The target is the ribbon-helix-helix protein CopG domain-containing protein, or possibly one domain of it.

Target sequence: MTSDARFVIISGQESLSDLHEMLLDVDRHLKLSRFALVTLLRRYLEDHISAEGVVDLMEALEMNERVNVDTPRDVGINDVLFELANPEINGDLTKAKALSLIKTLSSKGDGG

Starting nanobody, numbered sequentially along the chain: EVQLVESGGGLVQAGGSLRLSCVASGIISSDNFLAWYRQPPGNERDWVATITPRKRLYADSVKGRFTVSRDNAKNTLYLQMNSLEPEDTATYYCWDIDDNIWGQGTLVTVSS

Backbone model:
């Protein structure tokens, strides 16, 4: 009854260095939700974190098989990770792109 | 549920000004991110401006001409549009990002 004991929820409020450190722990599973991504994008919009910082984190999240997305209501998290992690394909993160991605994340996951 | 209603659109000559309002039917938290988007005829919705608790953000095409503001006591978001150009012709929408609520839009037509 301890499979959930290694499970950590990414809130989106963590420092970037703490998030990267969490990803290095090979015994830890992480849960990533649309809320956490929206929170990170909001921090970028308010200049709390840089575009480069967001992109580097998205690359690390996309590559890590221990990162679990919240699948019942989220068909778009993987698309947003791909968009942000691959600026050479999809263009640089800008304030306009951040708002567009928040719009995409907000249009999914409302069950009610 | 809270509804958003835009008003203030109309026909204006190039160089003119308009002030758009977006009135919410209920209370919107002062912490919410609120935005203006516009949809030119035959095109996608484009970001115009966003107001956050700490920032007022603008698309490059409107910087210096448009000003976003809000009056929390009136649950109203404003867009002051000066030095209007024919390319500003569009249906303008307000968006409460945190609650994921869009208004129905108000048409602005700028004649040459």
């Amino acid at each position: 009854m301890t499979s959930d004991a290694r499970f950590v929820i990414i809130s989106g409020q963590e420092s970037l260095s703490d998030l990267h450190e969490m990803l290095l722990d090979v015994d830890r599973h992480l849960k990533l939700s649309r809320f956490a991504l929206v929170t990170l994008l909001r921090r970028y919009l308010e200049d709390h974190i840089s575009a480069e910082g967001v992109v580097d984190l998205m690359e690390a999240l996309e590559m890590n098989e221990r990162v679990n997305v919240d699948t019942p209501r989220d068909v778009g998290i993987n698309d947003v990770l791909f968009e942000l992690a691959n600026p050479e394909i999809n263009g640089d993160l800008t304030k306009a792109k951040a708002l567009s991605l928040i719009k995409t994340l907000s249009s999914k996951g409302d069950g009610g | 549920e809270v509804q958003l209603v835009e008003s203030g659109g109309g026909l204006v000559q190039a160089g003119g000004s308009l002030r758009l309002s977006c009135v919410a039917s209920g209370i919107i938290s002062s912490d919410n991110f609120l935005a203006w988007y516009r949809q030119p005829p035959g095109n996608e919705r484009d970001w115009v401006a966003t107001i956050t608790p700490r920032k007022r953000l603008y698309a490059d095409s409107v910087k210096g001409r448009f000003t976003v503001s809000r009056d929390n006591a009136k649950n109203t978001l404003y867009l002051q549009m000066n030095s209007l150009e024919p390319e500003d012709t569009a249906t303008y929408y307000c968006w409460d990002i945190d609650d994921n609520i869009w208004g129905q839009g108000t048409l602005v037509t700028v004649s040459s």

Every structure and binding effect described here is computed, and none is measured.

Is complex formation favoured or disfavoured by L57I/D99N? It is predicted to be favoured, and this mutant becomes the reference, the design on which further mutations are made. In the binder's CDR2, Leu57 rests against target Leu45, whereas Ile57 also reaches target Lys95. CDR3 position 99 has no lasting contact as Asp or Asn. The wider packing may help, but so may the loss of a negative charge.

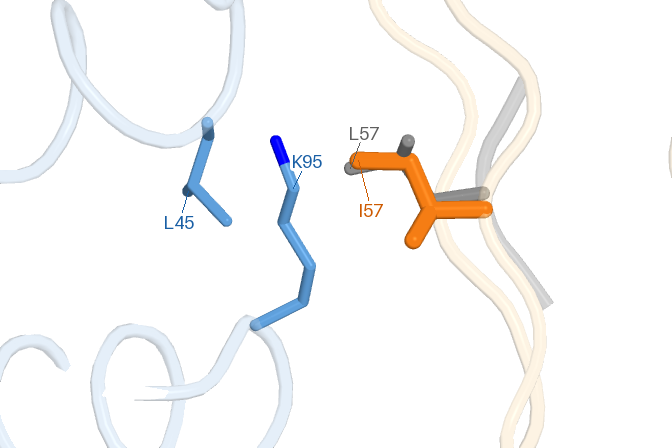
L57I beside target Leu45 and Lys95, with the old side chain gray, the new one orange and target residues blue. Throughout, dashed lines are the polar contacts of just the one model drawn; a bond that most other predictions lack is treated as absent in the text.

Would F33L/K55N outcompete the reference for the target? No, it is predicted to lose heavily. Phe33 in CDR1 lies against target Arg42, Leu45 and Glu46, while Lys55 in CDR2 touches target Glu46 and forms a salt bridge with Asp47. The mutant cannot be placed reliably on the target, perhaps because it gives up both a broad ring and a charge pair.

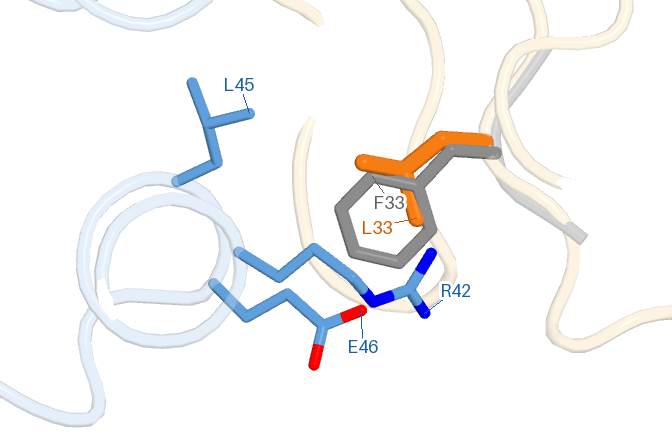
F33L with target Arg42, Leu45 and Glu46.

Is it true that P53A and the reference bind about equally? No, the mutant is predicted to bind far worse. Pro and Ala at this CDR2 position both only graze target Glu46, so the contacts do not explain the drop. Proline's rigid ring may hold the loop in shape.

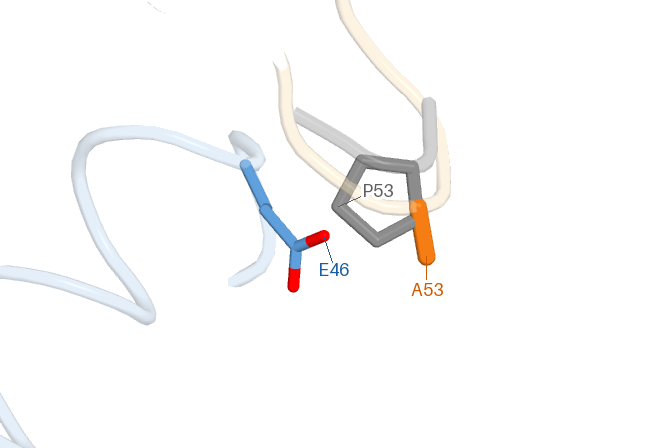
P53A near target Glu46.

Does T52V/D98E favour or disfavour the complex? The prediction is that it strongly disfavours it, and no dependable pose emerges. Thr52 in CDR2 hydrogen-bonds to target Glu46, and Asp98 in CDR3 forms a salt bridge with target Arg42. Valine lacks the hydroxyl, while glutamate keeps the charge on a longer arm. Either could be responsible.

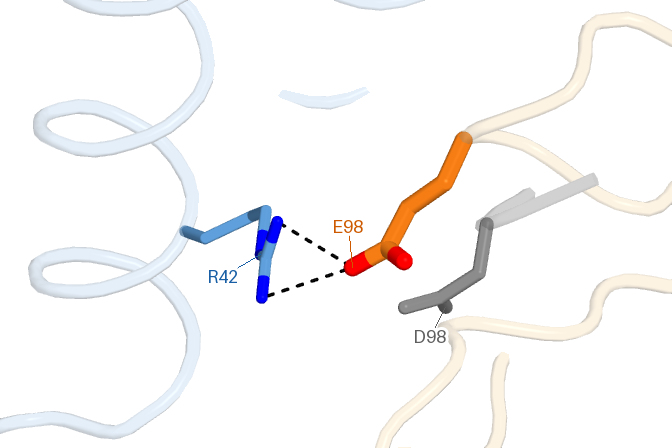
D98E with target Arg42.

Could D31G/T52P beat the reference to the target? No, it is expected to fall far behind, with its placement uncertain. Asp31 in CDR1 only brushes target Arg42, but Thr52 gives target Glu46 a hydrogen bond that proline cannot supply. Both replacements might also alter the shape of their loops.

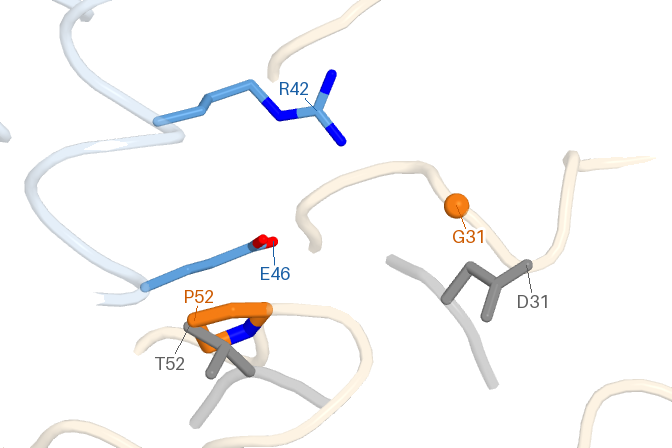
T52P and D31G with target Arg42 and Glu46.

True or false: does D98T bind about as well as the reference? False; its predicted binding is much weaker, and it finds no convincing pose. Threonine is polar but uncharged, so it cannot continue the salt bridge from Asp98 to target Arg42. This lone mutation suggests that the charge pair matters.

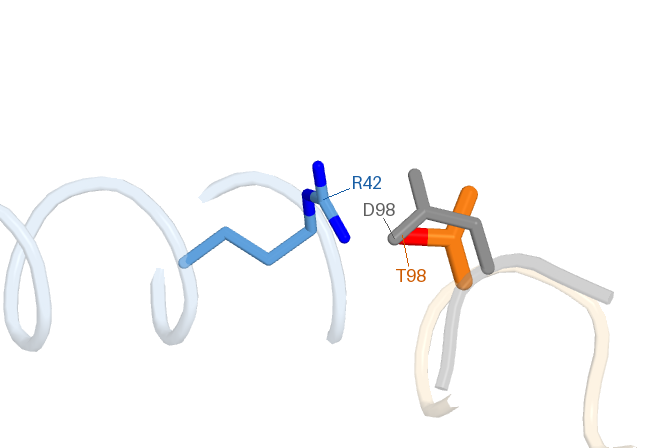
D98T laid onto the earlier design's pose, with target Arg42.

Is complex formation helped or hindered by T52S/R54H? It is greatly hindered in the model, which settles on no clear pose. In the reference, Thr52 hydrogen-bonds to target Glu46, and its CDR2 neighbour Arg54 lies against target Glu46 and His48, hydrogen-bonding to the latter. Serine keeps a hydroxyl but loses a methyl, and histidine is shorter than arginine and mostly neutral. Their effects cannot be separated.

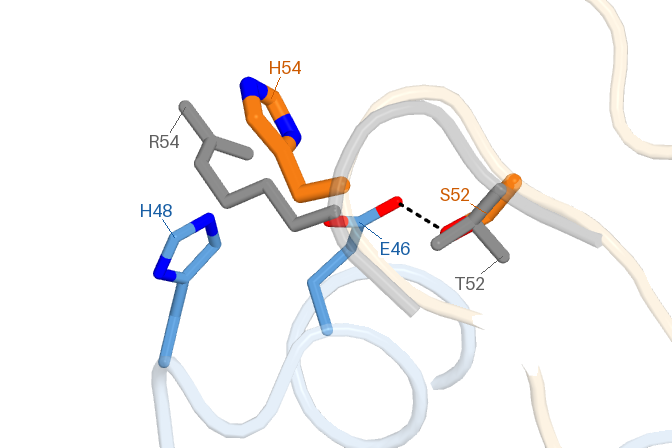
R54H and T52S with target Glu46 and His48.

Would R54P/I57M win a competition with the reference? No, it is predicted to lose by a wide margin, without a trustworthy pose. Proline removes the long, positive side chain that meets target Glu46 and His48, and it constrains the backbone. Methionine puts a flexible chain where branched Ile57 meets target Leu45 and Lys95. Either could unsettle CDR2.

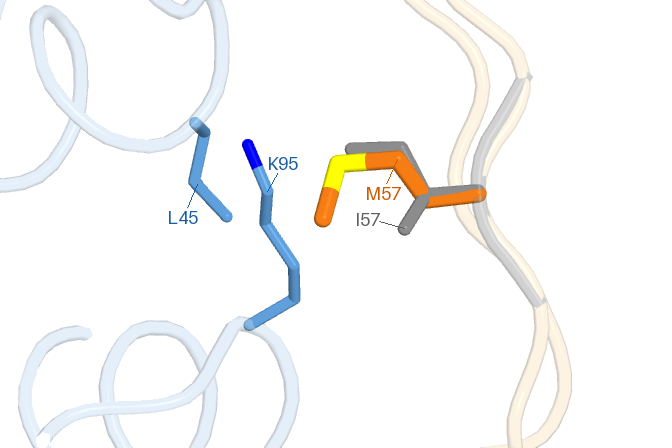
I57M laid onto the earlier design's pose, with target Leu45 and Lys95.

Is it true that F33Y/R54K and the reference are about equal as binders? No, the mutant is computed to be far weaker, and its pose is unresolved. Tyrosine adds a hydroxyl to the ring facing target Arg42, Leu45 and Glu46. Lysine keeps the charge beside target Glu46 and His48 but loses arginine's flat, hydrogen-bonding tip. Conservative mutations can evidently be costly, though the share of each is unknown.

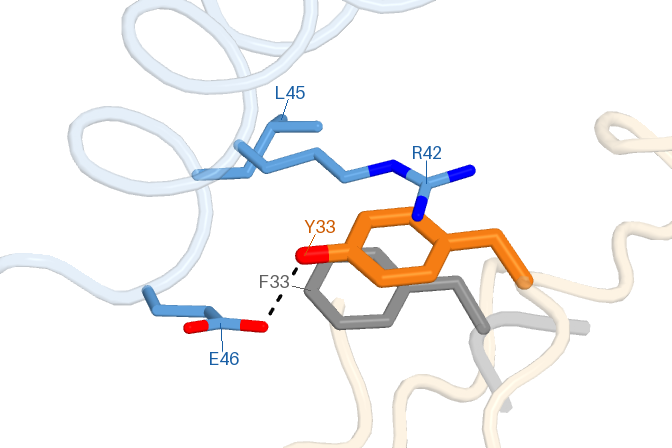
F33Y with target Arg42, Leu45 and Glu46.

Is the complex favoured or disfavoured by F33W? It is predicted to be favoured, and the mutant becomes the reference. Trp33 meets the same target residues as Phe33, namely Arg42, Leu45 and Glu46, and its larger ring probably covers Leu45 and the hydrocarbon stems of the other two more fully. The gain comes even though binder Thr50 stops packing on target Leu99 and binder Arg54 lets go of target His48.

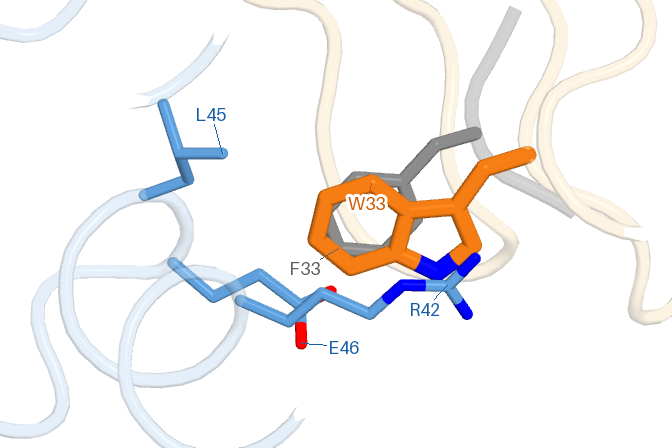
F33W with target Arg42, Leu45 and Glu46.

Would W95L/N100M outcompete the reference? Yes, plausibly it would according to the prediction, and it takes over as the reference. In CDR3, Trp95 lies against target Ile102 and Lys103, whereas the smaller Leu95 touches target Ser106. Asn100 hydrogen-bonds to the backbone of target Ser106, whereas Met100 nestles among target Arg34, Phe35, Val38 and Ser106, a partly hydrophobic patch that should suit it.

The binder also shifts. Its framework Arg45 now packs on target Lys103 and makes a backbone hydrogen bond with it, and its Lys55 bonds to the backbone of target Leu45. Target Glu46 loses its hydrogen bond from Thr52 and its packing with Arg54 and Lys55, although Arg54 holds it by a salt bridge. The credit belongs to the two mutations together.

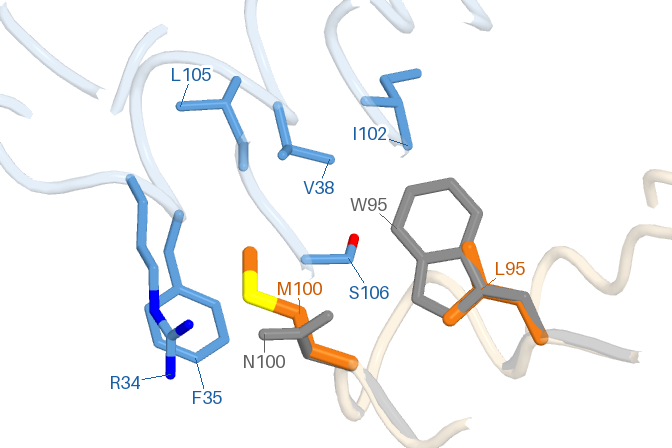
N100M and W95L, the old binder laid onto the new pose, with target Arg34, Phe35, Val38, Ile102, Leu105 and Ser106.

True or false: does R54H/D98N roughly match the reference? False; it is predicted to bind far worse. The salt bridges from Arg54 to target Glu46 and from Asp98 to target Arg42 give way to glancing contacts. Binder Lys55 also loses its bridge to target Asp47, and framework Trp47 parts from target Ala96. The loss of so much charge pairing is the likely cause.

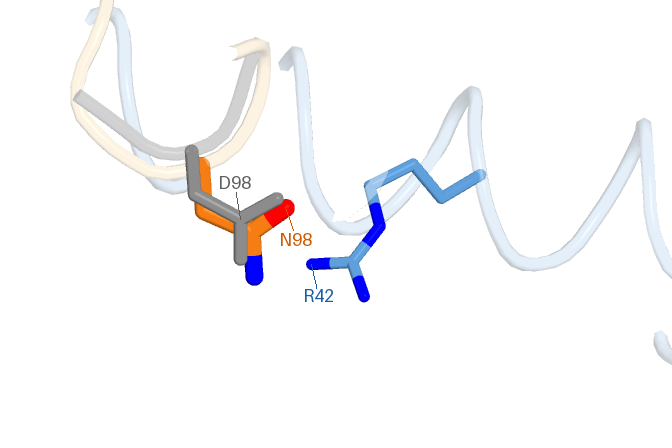
D98N with target Arg42.

Does W33G/I97M promote or discourage complex formation? It is expected to discourage it sharply, leaving no credible pose. Glycine strips away the ring covering target Arg42, Leu45 and Glu46, while methionine replaces CDR3's Ile97, which sits against target Ile102. The missing ring is the more obvious suspect, but neither mutation is tested alone.

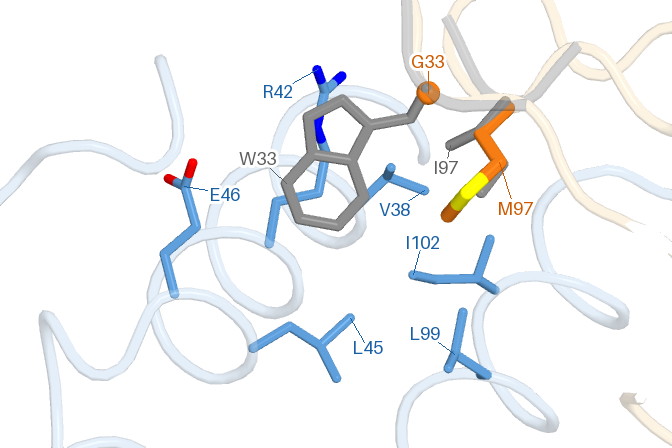
I97M and W33G laid onto the earlier design's pose, with target Val38, Arg42, Leu45, Glu46, Leu99 and Ile102.

Could K55I/L95V displace the reference from the target? No, it is predicted to be much weaker and cannot be positioned with confidence. Isoleucine would relieve the like-charge encounter between binder Lys55 and target Lys95, but it forfeits the salt bridge to target Asp47 and the hydrogen bond to the backbone of target Leu45. Valine may also be too short to reach target Ser106 as Leu95 does.

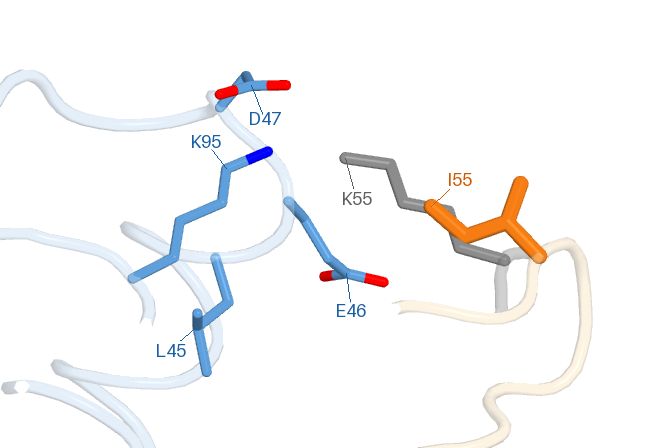
K55I laid onto the earlier design's pose, with target Leu45, Glu46, Asp47 and Lys95.

Is it true that W33Y/T50L and the reference bind about equally? Yes, they are predicted to be about even, and the reference stays. Tyr33 gives up tryptophan's contact with target Leu45 but hydrogen-bonds to target Glu46 and the backbone of Arg42. In CDR2, Thr50 only skims target Leu99, while Leu50 packs on both Leu99 and Leu45. Binder Thr52 and Arg54 gain hydrogen bonds to target Glu46, and Lys55 loses its bond to the target backbone. Gains and losses appear to cancel, so tyrosine is acceptable in this setting.

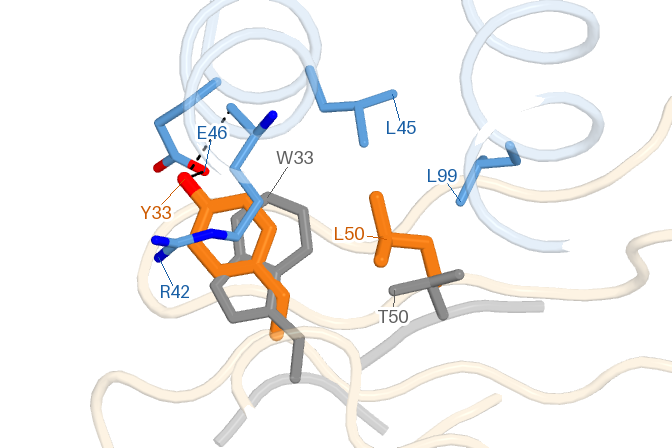
W33Y and T50L with target Arg42, Leu45, Glu46 and Leu99.

Is complex formation favoured or disfavoured by D98V? It is strongly disfavoured in the prediction, with no reliable pose. Valine offers target Arg42 neither a charge nor a hydrogen-bond partner, again suggesting that the aspartate's salt bridge anchors CDR3.

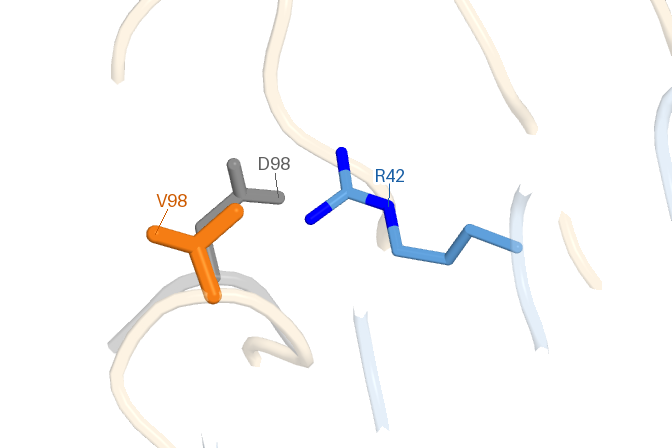
D98V laid onto the earlier design's pose, with target Arg42.

Would T50G/R54F outcompete the reference for the target? No, it is expected to lose badly, and its placement is unclear. Phenylalanine cannot replace the salt bridge from Arg54 to target Glu46. Thr50 has little contact with target Leu99 to lose, although glycine there might loosen the base of CDR2.

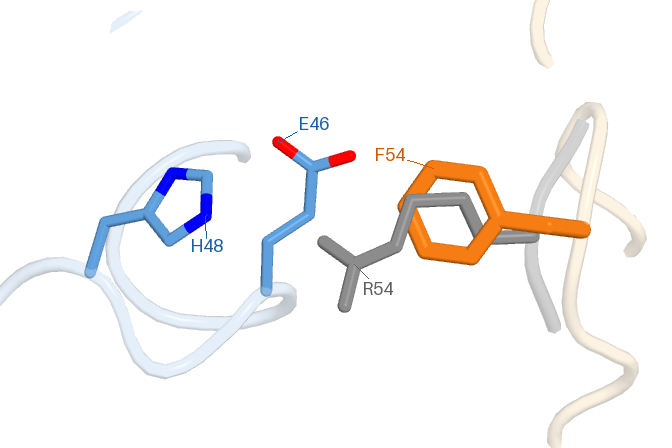
R54F laid onto the earlier design's pose, with target Glu46 and His48.

True or false: is T50I/R54G on a par with the reference? False; it is predicted to bind worse. Ile50 packs on target Leu99, which threonine hardly reaches, but Gly54 has no lasting contact in place of the salt bridge to target Glu46. The added hydrophobic contact apparently does not cover the loss.

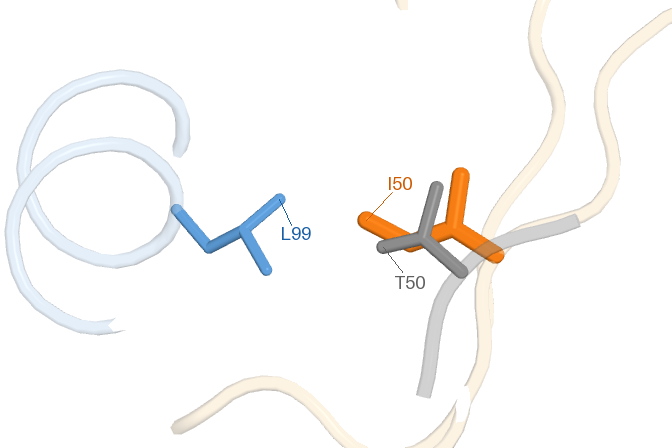
T50I with target Leu99.

Does D98N alone favour or disfavour the complex? It is predicted to disfavour it. Asparagine has aspartate's shape without its charge, and it only brushes target Phe35 and Arg42 instead of forming the salt bridge. Binder Trp47 also loses target Ala96. The drop is smaller than with R54H/D98N, which suggests that R54H carries a cost of its own.

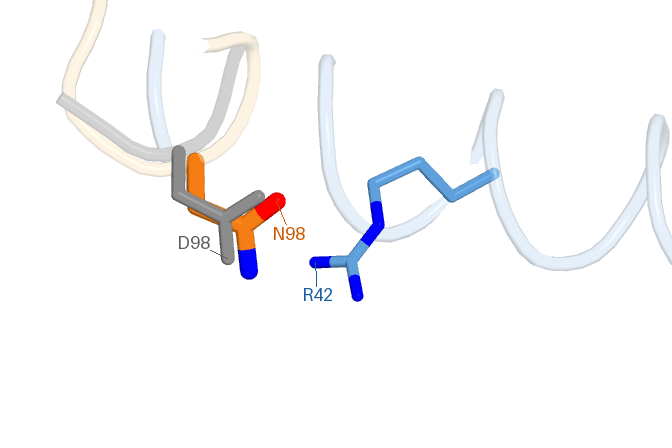
D98N with target Arg42.

The best design overall carries F33W/L57I/W95L/D99N/N100M. It is predicted to bind far better than the starting nanobody, with moderate confidence in the modelled interface.

Final sequence: EVQLVESGGGLVQAGGSLRLSCVASGIISSDNWLAWYRQPPGNERDWVATITPRKRIYADSVKGRFTVSRDNAKNTLYLQMNSLEPEDTATYYCLDIDNMIWGQGTLVTVSS

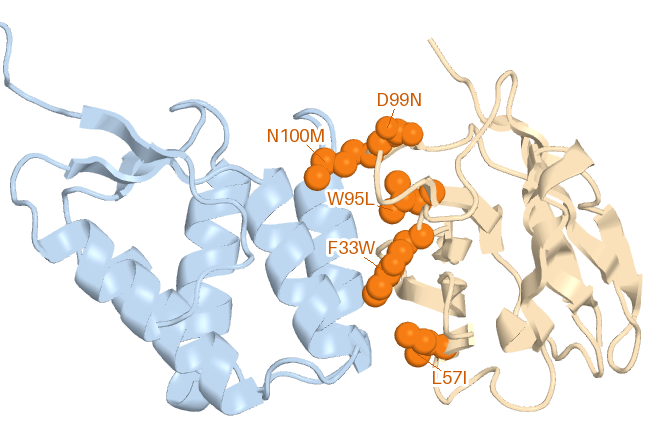
The whole final complex, with the target pale blue, the binder pale orange and side chains that differ from the start as orange spheres.

The predictions favour a binder that combines charge pairs with packing on the target's helices. Position 98 wants aspartate opposite target Arg42, and positions 54 and 55 want arginine and lysine opposite target Glu46 and Asp47, though those two are only ever changed alongside other mutations. Position 33 wants a large aromatic over target Arg42, Leu45 and Glu46, with tryptophan preferred to phenylalanine and tyrosine comparable when paired with Leu50. Met100 together with Leu95 suits the patch around target Phe35, Val38 and Ser106. Binder Ile97 and framework Tyr37, Arg45, Trp47 and Trp102 complete the interface along the target stretch from Ala96 to Ser106.

The same predictions argue against removing the paired charges, shrinking the ring at 33 or replacing Pro53 with alanine, despite how little it touches the target. They also advise caution at Thr52, since every mutant that alters it fares far worse, though always with a second mutation present.